# Designing a minibinder against GreA

The target was transcription elongation factor GreA from Rhodopseudomonas palustris: MEKVPMTANGYAALQVELKQRQTVDRPRIIEHIAEARSHGDLSENAEYHAAKEEQSHNEGRIADLEDKLARADVIDITKLSGDTIMFGATVTLVDEDTEKKAVWQIVGEPEADAKKGRISITSPLARALIGKKKGASVEVMAPGGAKAYEITKVEWREPS

The starting binder had 75 residues: GSRSRLSELVRRLIARARAGTLTAEDVREAIKDLSREDAEELVEAFSDVDHREMYFLIAFVTRAMSENPKFQAQQ

Predicted structure:
Amino acid sequence: MEKVPMTANGYAALQVELKQRQTVDRPRIIEHIAEARSHGDLSENAEYHAAKEEQSHNEGRIADLEDKLARADVIDITKLSGDTIMFGATVTLVDEDTEKKAVWQIVGEPEADAKKGRISITSPLARALIGKKKGASVEVMAPGGAKAYEITKVEWREPS
Amino acid sequence: GSRSRLSELVRRLIARARAGTLTAEDVREAIKDLSREDAEELVEAFSDVDHREMYFLIAFVTRAMSENPKFQAQQ
């Protein structure tokens, strides 16, 4: 079984999601399906199919979460320090052309969420950053061409 | 010298990763006697290798460093 690296915070967050889906969403969806079947009209057919689709999605996500959590290699990054970027580092980048700042934490693939500032260790950006130090420049190929960034901060914290 | 030994260690760990015989314990044992600077050089060396196994190796080094008190408390 191949292990999946995760931060401790990410592992805990996925556990919370799994419990919510198992103990709250699953019973709720089952109740909706039963209610939809009791109507016995055209509205029942459409409502029933929508509820079954929600069930399929929820059960699929539960199975995925169970697999990822069972394979997790959990890493406590709060004990790390220093200016060299490794798994779990939170990195502040400055786009060398636009001077816009971005803050990214390098995390395991299952806990990645770009909207929350978390990029997967398997992403092109994370790969370009690993092993680099504060003050270095990196170049990443993007759909619109190469983008150059300066690394201005490296820190070791779990996001709240 | 120590640079020559570090380079040989890097090659050995990469070879074992590619062969599917490398374990997290192997990495933990490999770094336990290294300086922080040398352990960071392993991460840099591994970042140059474009393999799926290398992502997990970098994570294993990170975990080993996080578990070893000698690498904590720096800065």

Let's look at the site. GreA offered a nonpolar patch, including P5, M86, F87, I121 and I130, bordered by charged E2, D73, R127 and K133. The binder met it mainly with helices 3 and 4.

Each candidate was made from the best design so far, which we'll call the template. All structures and binding effects here, however plausible, were computed rather than measured.

## 1. D50E

D50E left computed binding about the same. This binder loop residue formed a salt bridge with GreA's R127 before and after, so the extra methylene apparently added little. The starting design remained the template.

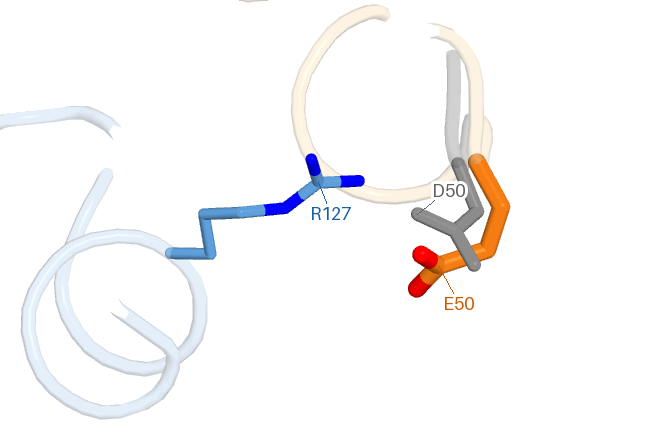
D50E near GreA's R127, with the old side chain gray, the new one orange and target residues blue. These views use one predicted model apiece and draw its polar contacts as dashes; the text goes by what most predictions agree on, which may be fewer bonds.

## 2. D50A+A59P+S66D

With D50A+A59P+S66D, computed binding went down sharply, and the candidate was dropped. In the template, D50 paired with GreA's R127, while A59 and S66 in helix 4 rested against its P5 and L80. The candidate could not be placed reliably, leaving its contacts unknown. Proline may have distorted the helix, but we can't separate that from the charge changes.

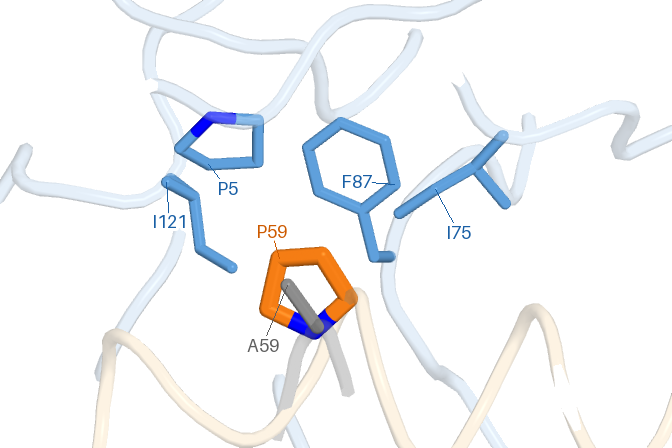
A59P, laid onto the earlier design's pose, near GreA's P5, I75, F87 and I121.

## 3. R36K+F60K+R63A

R36K+F60K+R63A was expected neither to help nor to hurt, so the template stayed. K36 preserved helix 3's hydrogen bonding to GreA's S81. In helix 4, A63 still touched the target's I75 but lost arginine's salt bridge to D73, which K60 picked up. One positive charge may have stood in for another.

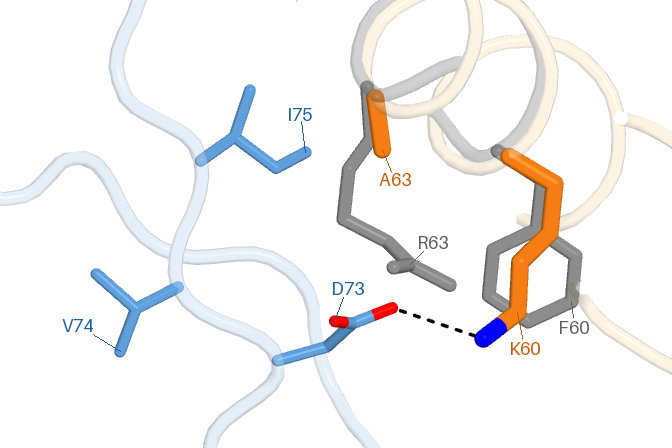
R63A and F60K beside GreA's D73, V74 and I75.

## 4. F56Y+F60N+T62F

F56Y+F60N+T62F, all in helix 4, was predicted to destabilize the complex greatly and was discarded. Previously, F56 lay against GreA's E2 and P5, F60 grazed D73, and T62 met F87. No dependable arrangement emerged afterward. A bulky ring at 62 might have crowded the target's F87, though that replacement was never tested alone.

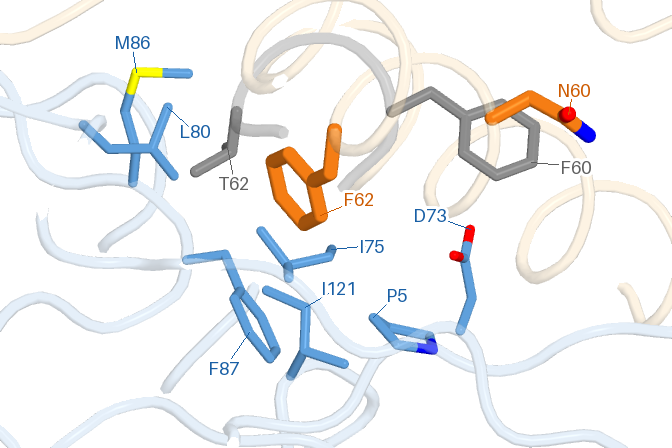
T62F and F60N with GreA's D73, I75, M86 and F87.

## 5. E40Q

E40Q was predicted to bind more weakly and wasn't kept. The neutral amide in helix 3 still touched GreA's T84, but lost the hydrogen bond to it and the salt bridge to K133. The binder's R36 also let go of the target's S81 backbone. Together, these polar losses plausibly explained the drop in this template.

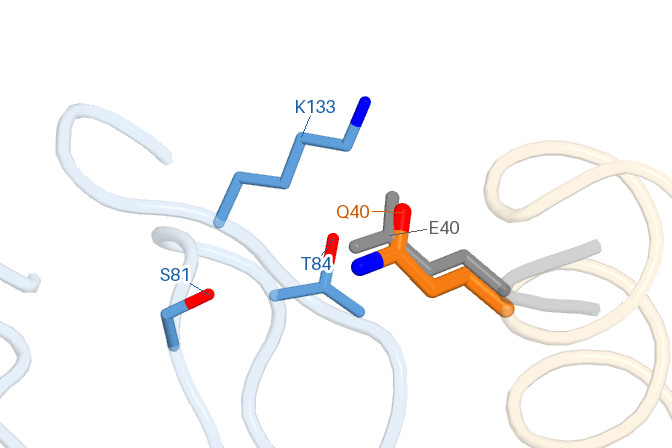
E40Q near GreA's S81, T84 and K133.

## 6. F56K

Computed binding went up with F56K, which became the template. Phenylalanine in helix 4 had leaned on GreA's E2 and P5; lysine instead formed a salt bridge with E2, probably a better match for this acidic edge. Elsewhere, the binder's R36 gained a hydrogen bond to the target's S81, as did R63 to the V74 backbone.

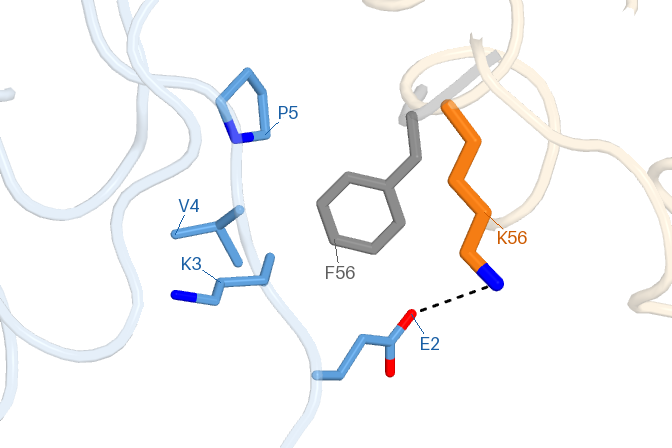
F56K beside GreA's E2, K3, V4 and P5.

## 7. R36K+S47M+R63L

R36K+S47M+R63L was expected to hurt badly and was set aside. In helix 3, K36 still bonded to GreA's S81, and M47 reached R127 as well as I130. But L63, while touching the target's I75, lost the D73 salt bridge and V74 hydrogen bond, and the binder's E40 lost its bridge to K133. Unlike in candidate 3, no lysine at 60 covered D73, which may explain the difference.

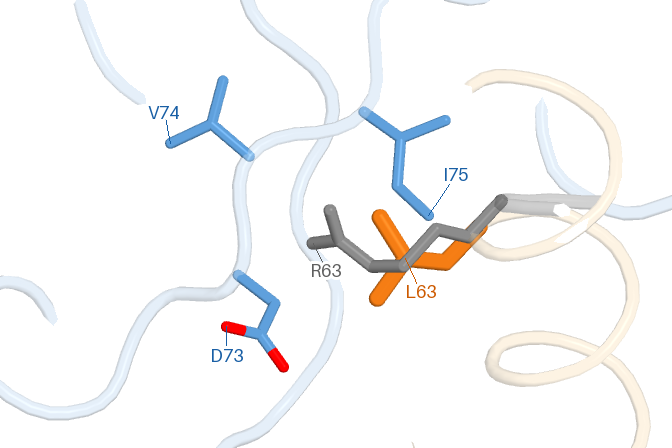
R63L with GreA's D73, V74 and I75.

## 8. R36H

R36H made little difference to computed binding and wasn't adopted. The shorter histidine in helix 3 only brushed GreA's S81 and G82, giving up arginine's hydrogen bonds. The bridge from the binder's E40 to the target's K133 also disappeared. Those contacts seemed dispensable here.

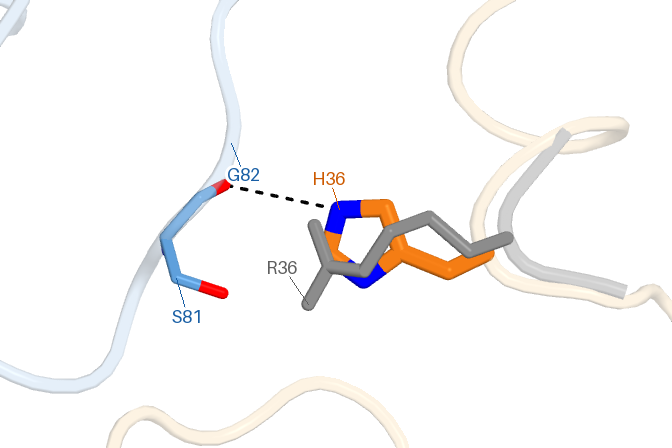
R36H near GreA's S81 and G82.

## 9. E44R+S47Q+K56S

E44R+S47Q+K56S was predicted to destabilize the complex, so the template held. Q47 stayed against GreA's I130. However, R44 in helix 3 traded a salt bridge with the target's K133 for contact with G131, S56 lost the bridge to E2, and the binder's E40 also parted from K133. Poorer charge matching was a likely cause, though no single replacement could be blamed.

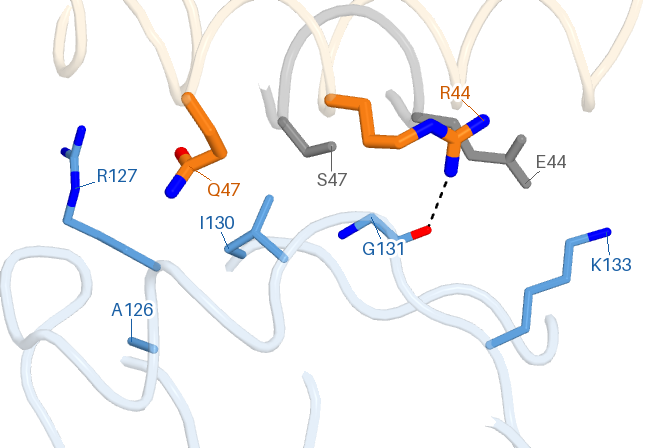
S47Q and E44R with GreA's R127, I130, G131 and K133.

## 10. M54Q+A59V+Q72H

M54Q+A59V+Q72H was predicted to bind more tightly, and all three replacements joined K56 in the template. In helix 4, position 54 shifted from GreA's R127 to I130, and V59 put a larger nonpolar group against P5. Loop residue 72 stayed on the target's K79. The binder's E44 also settled against K133, while S47 moved from I130 to G131. A snugger fit may have helped, but the credit belonged to the set.

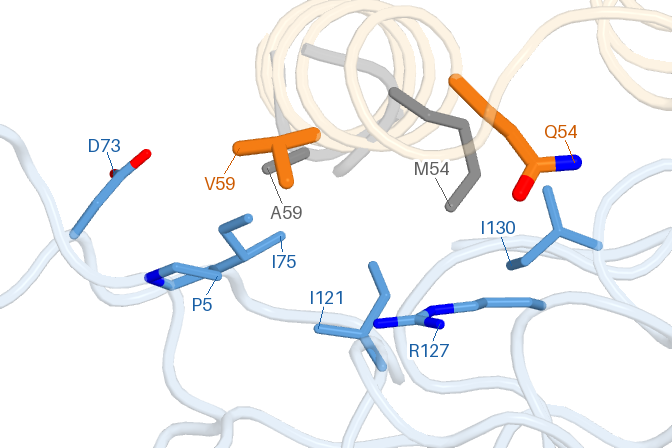
A59V and M54Q among GreA's P5, I121, R127 and I130.

## 11. E44K+Y55F+S66H

For E44K+Y55F+S66H, computed binding went down steeply, and the template was retained. K44 lost the salt bridge to GreA's K133, putting like charges near each other. In helix 4, F55 exchanged the target's P5 for R127, while H66 kept L80 and added K79 and a hydrogen bond to the D76 backbone. The charge reversal was a reasonable suspect, although bulk at 66 could also have contributed.

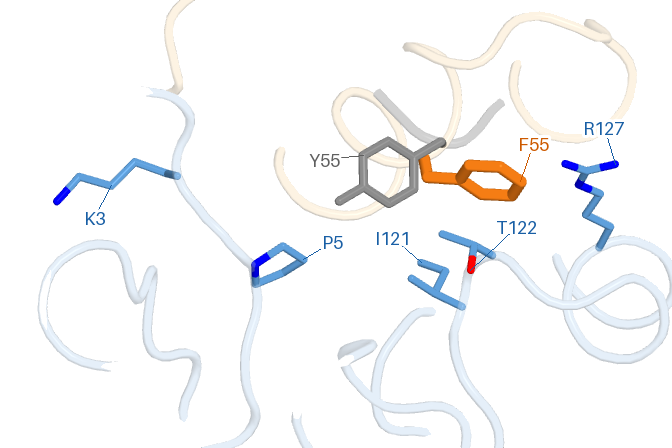
Y55F beside GreA's P5, I121, T122 and R127.

## 12. Y55P

Y55P left the complex's predicted stability essentially unchanged and wasn't carried forward. Tyrosine had covered GreA's P5, I121 and T122; proline kept only T122. New contacts may have compensated, with the binder's Q54 reaching R127, V59 touching F87, and T62 hydrogen bonding to the F87 backbone. Position 55 also lay early in helix 4, where proline may be less disruptive.

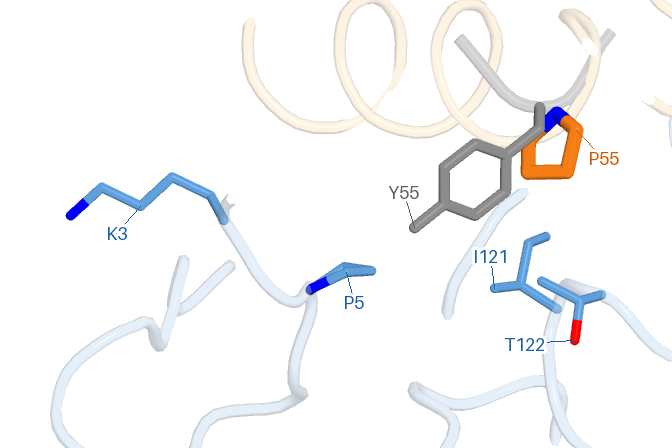
Y55P near GreA's P5, I121 and T122.

## 13. S66G

S66G was expected to hurt, so serine stayed. It had rested on GreA's L80, whereas glycine hardly reached that loop. The binder's V59 gained the target's I75, but E44, S47 and Q54 lost packing against K133, G131 and I130. Glycine's missing side chain and greater flexibility may have loosened helix 4.

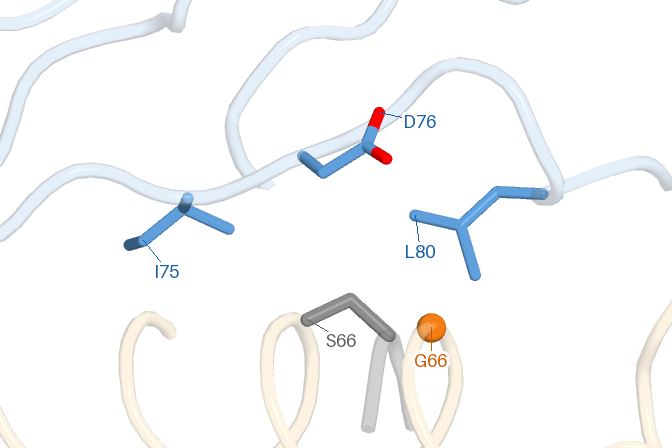
S66G with GreA's I75, D76 and L80.

## 14. M65L

Computed binding held steady with M65L, and the template didn't change. Both side chains sat against GreA's M86 from helix 4, suggesting that either nonpolar shape suited this spot.

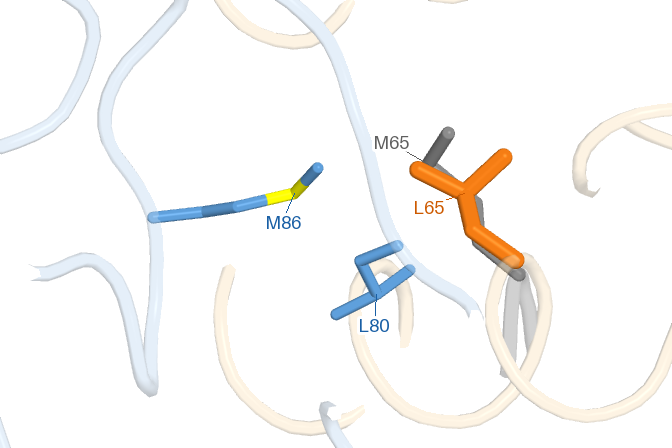
M65L beside GreA's L80 and M86.

## 15. D48E+Y55E+I58V

D48E+Y55E+I58V was predicted to bind about as tightly as the template, which stayed. Position 48 in helix 3 had no lasting target contact either way, and the smaller V58 still met GreA's M86 and I130. E55 lost the target's P5 but kept I121 and T122 and formed a salt bridge with R127, perhaps an even trade.

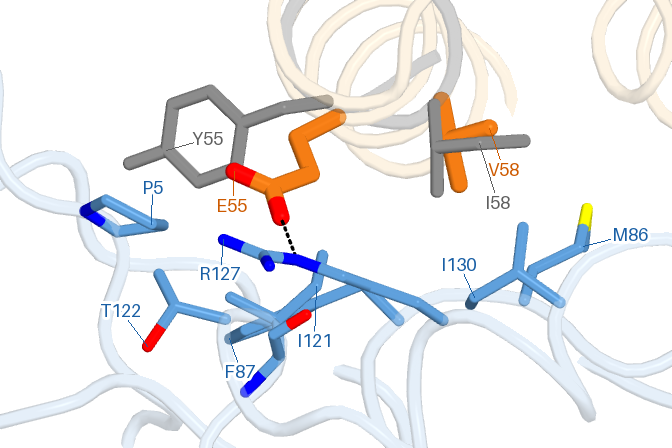
Y55E and I58V among GreA's M86, I121, T122, R127 and I130.

## 16. E40L+D50P+H51A

E40L+D50P+H51A was predicted to stabilize the complex and became the template. The contacts didn't explain why. By now the binder's E40 only skimmed the target around T84, as did leucine. Neither loop residue at 50 engaged GreA steadily, and A51 touched its R127 as histidine had. Proline might have stiffened the loop leading into helix 4, but no replacement was isolated.

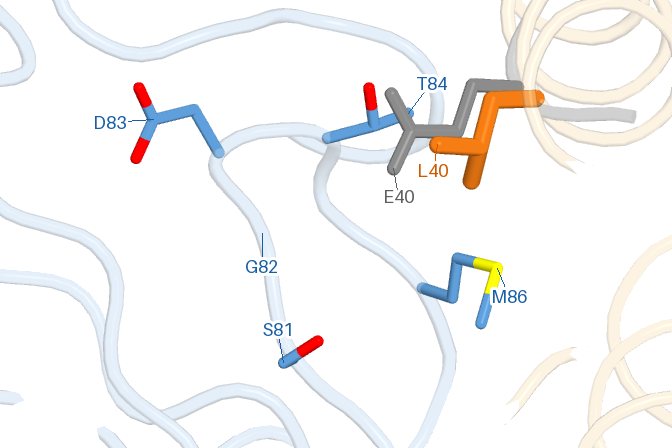
E40L near GreA's S81, G82, D83 and T84.

## What GreA wants from a binder

Candidate 16 was the best overall, carrying E40L+D50P+H51A+M54Q+F56K+A59V+Q72H, and was predicted to bind far more tightly than the start.

Its sequence was: GSRSRLSELVRRLIARARAGTLTAEDVREAIKDLSREDALELVEAFSDVPAREQYKLIVFVTRAMSENPKFHAQQ

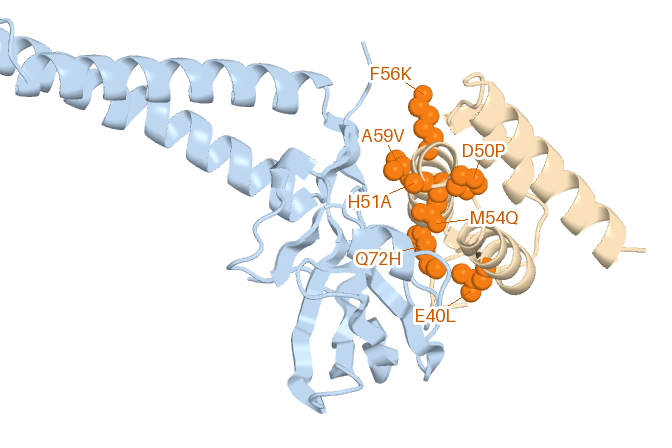
The final complex, with GreA pale blue, the binder pale orange and side chains that differ from the start as orange spheres.

So what should we take away? The predictions favor a largely nonpolar center: binder V43, I58 and M65 on GreA's M86, Q54 and I58 on I130, Y55 and V59 on P5, and T62 on F87. Around it, they favor complementary charges: an acid at binder position 44 for the target's K133, lysine at 56 for E2, and a base for D73, supplied by R63 or possibly K60. Of these, only lysine at 56 was tested alone.

Binder positions 36, 50, 55 and 65 tolerated some variety, and the value of glutamate at 40 appeared to depend on the template. The predictions argue against glycine at 66, where serine fared best. More tentatively, because these came in groups, they discourage a positive charge at 44, proline at 59, a bulky ring at 62, and leaving GreA's D73 without a partner.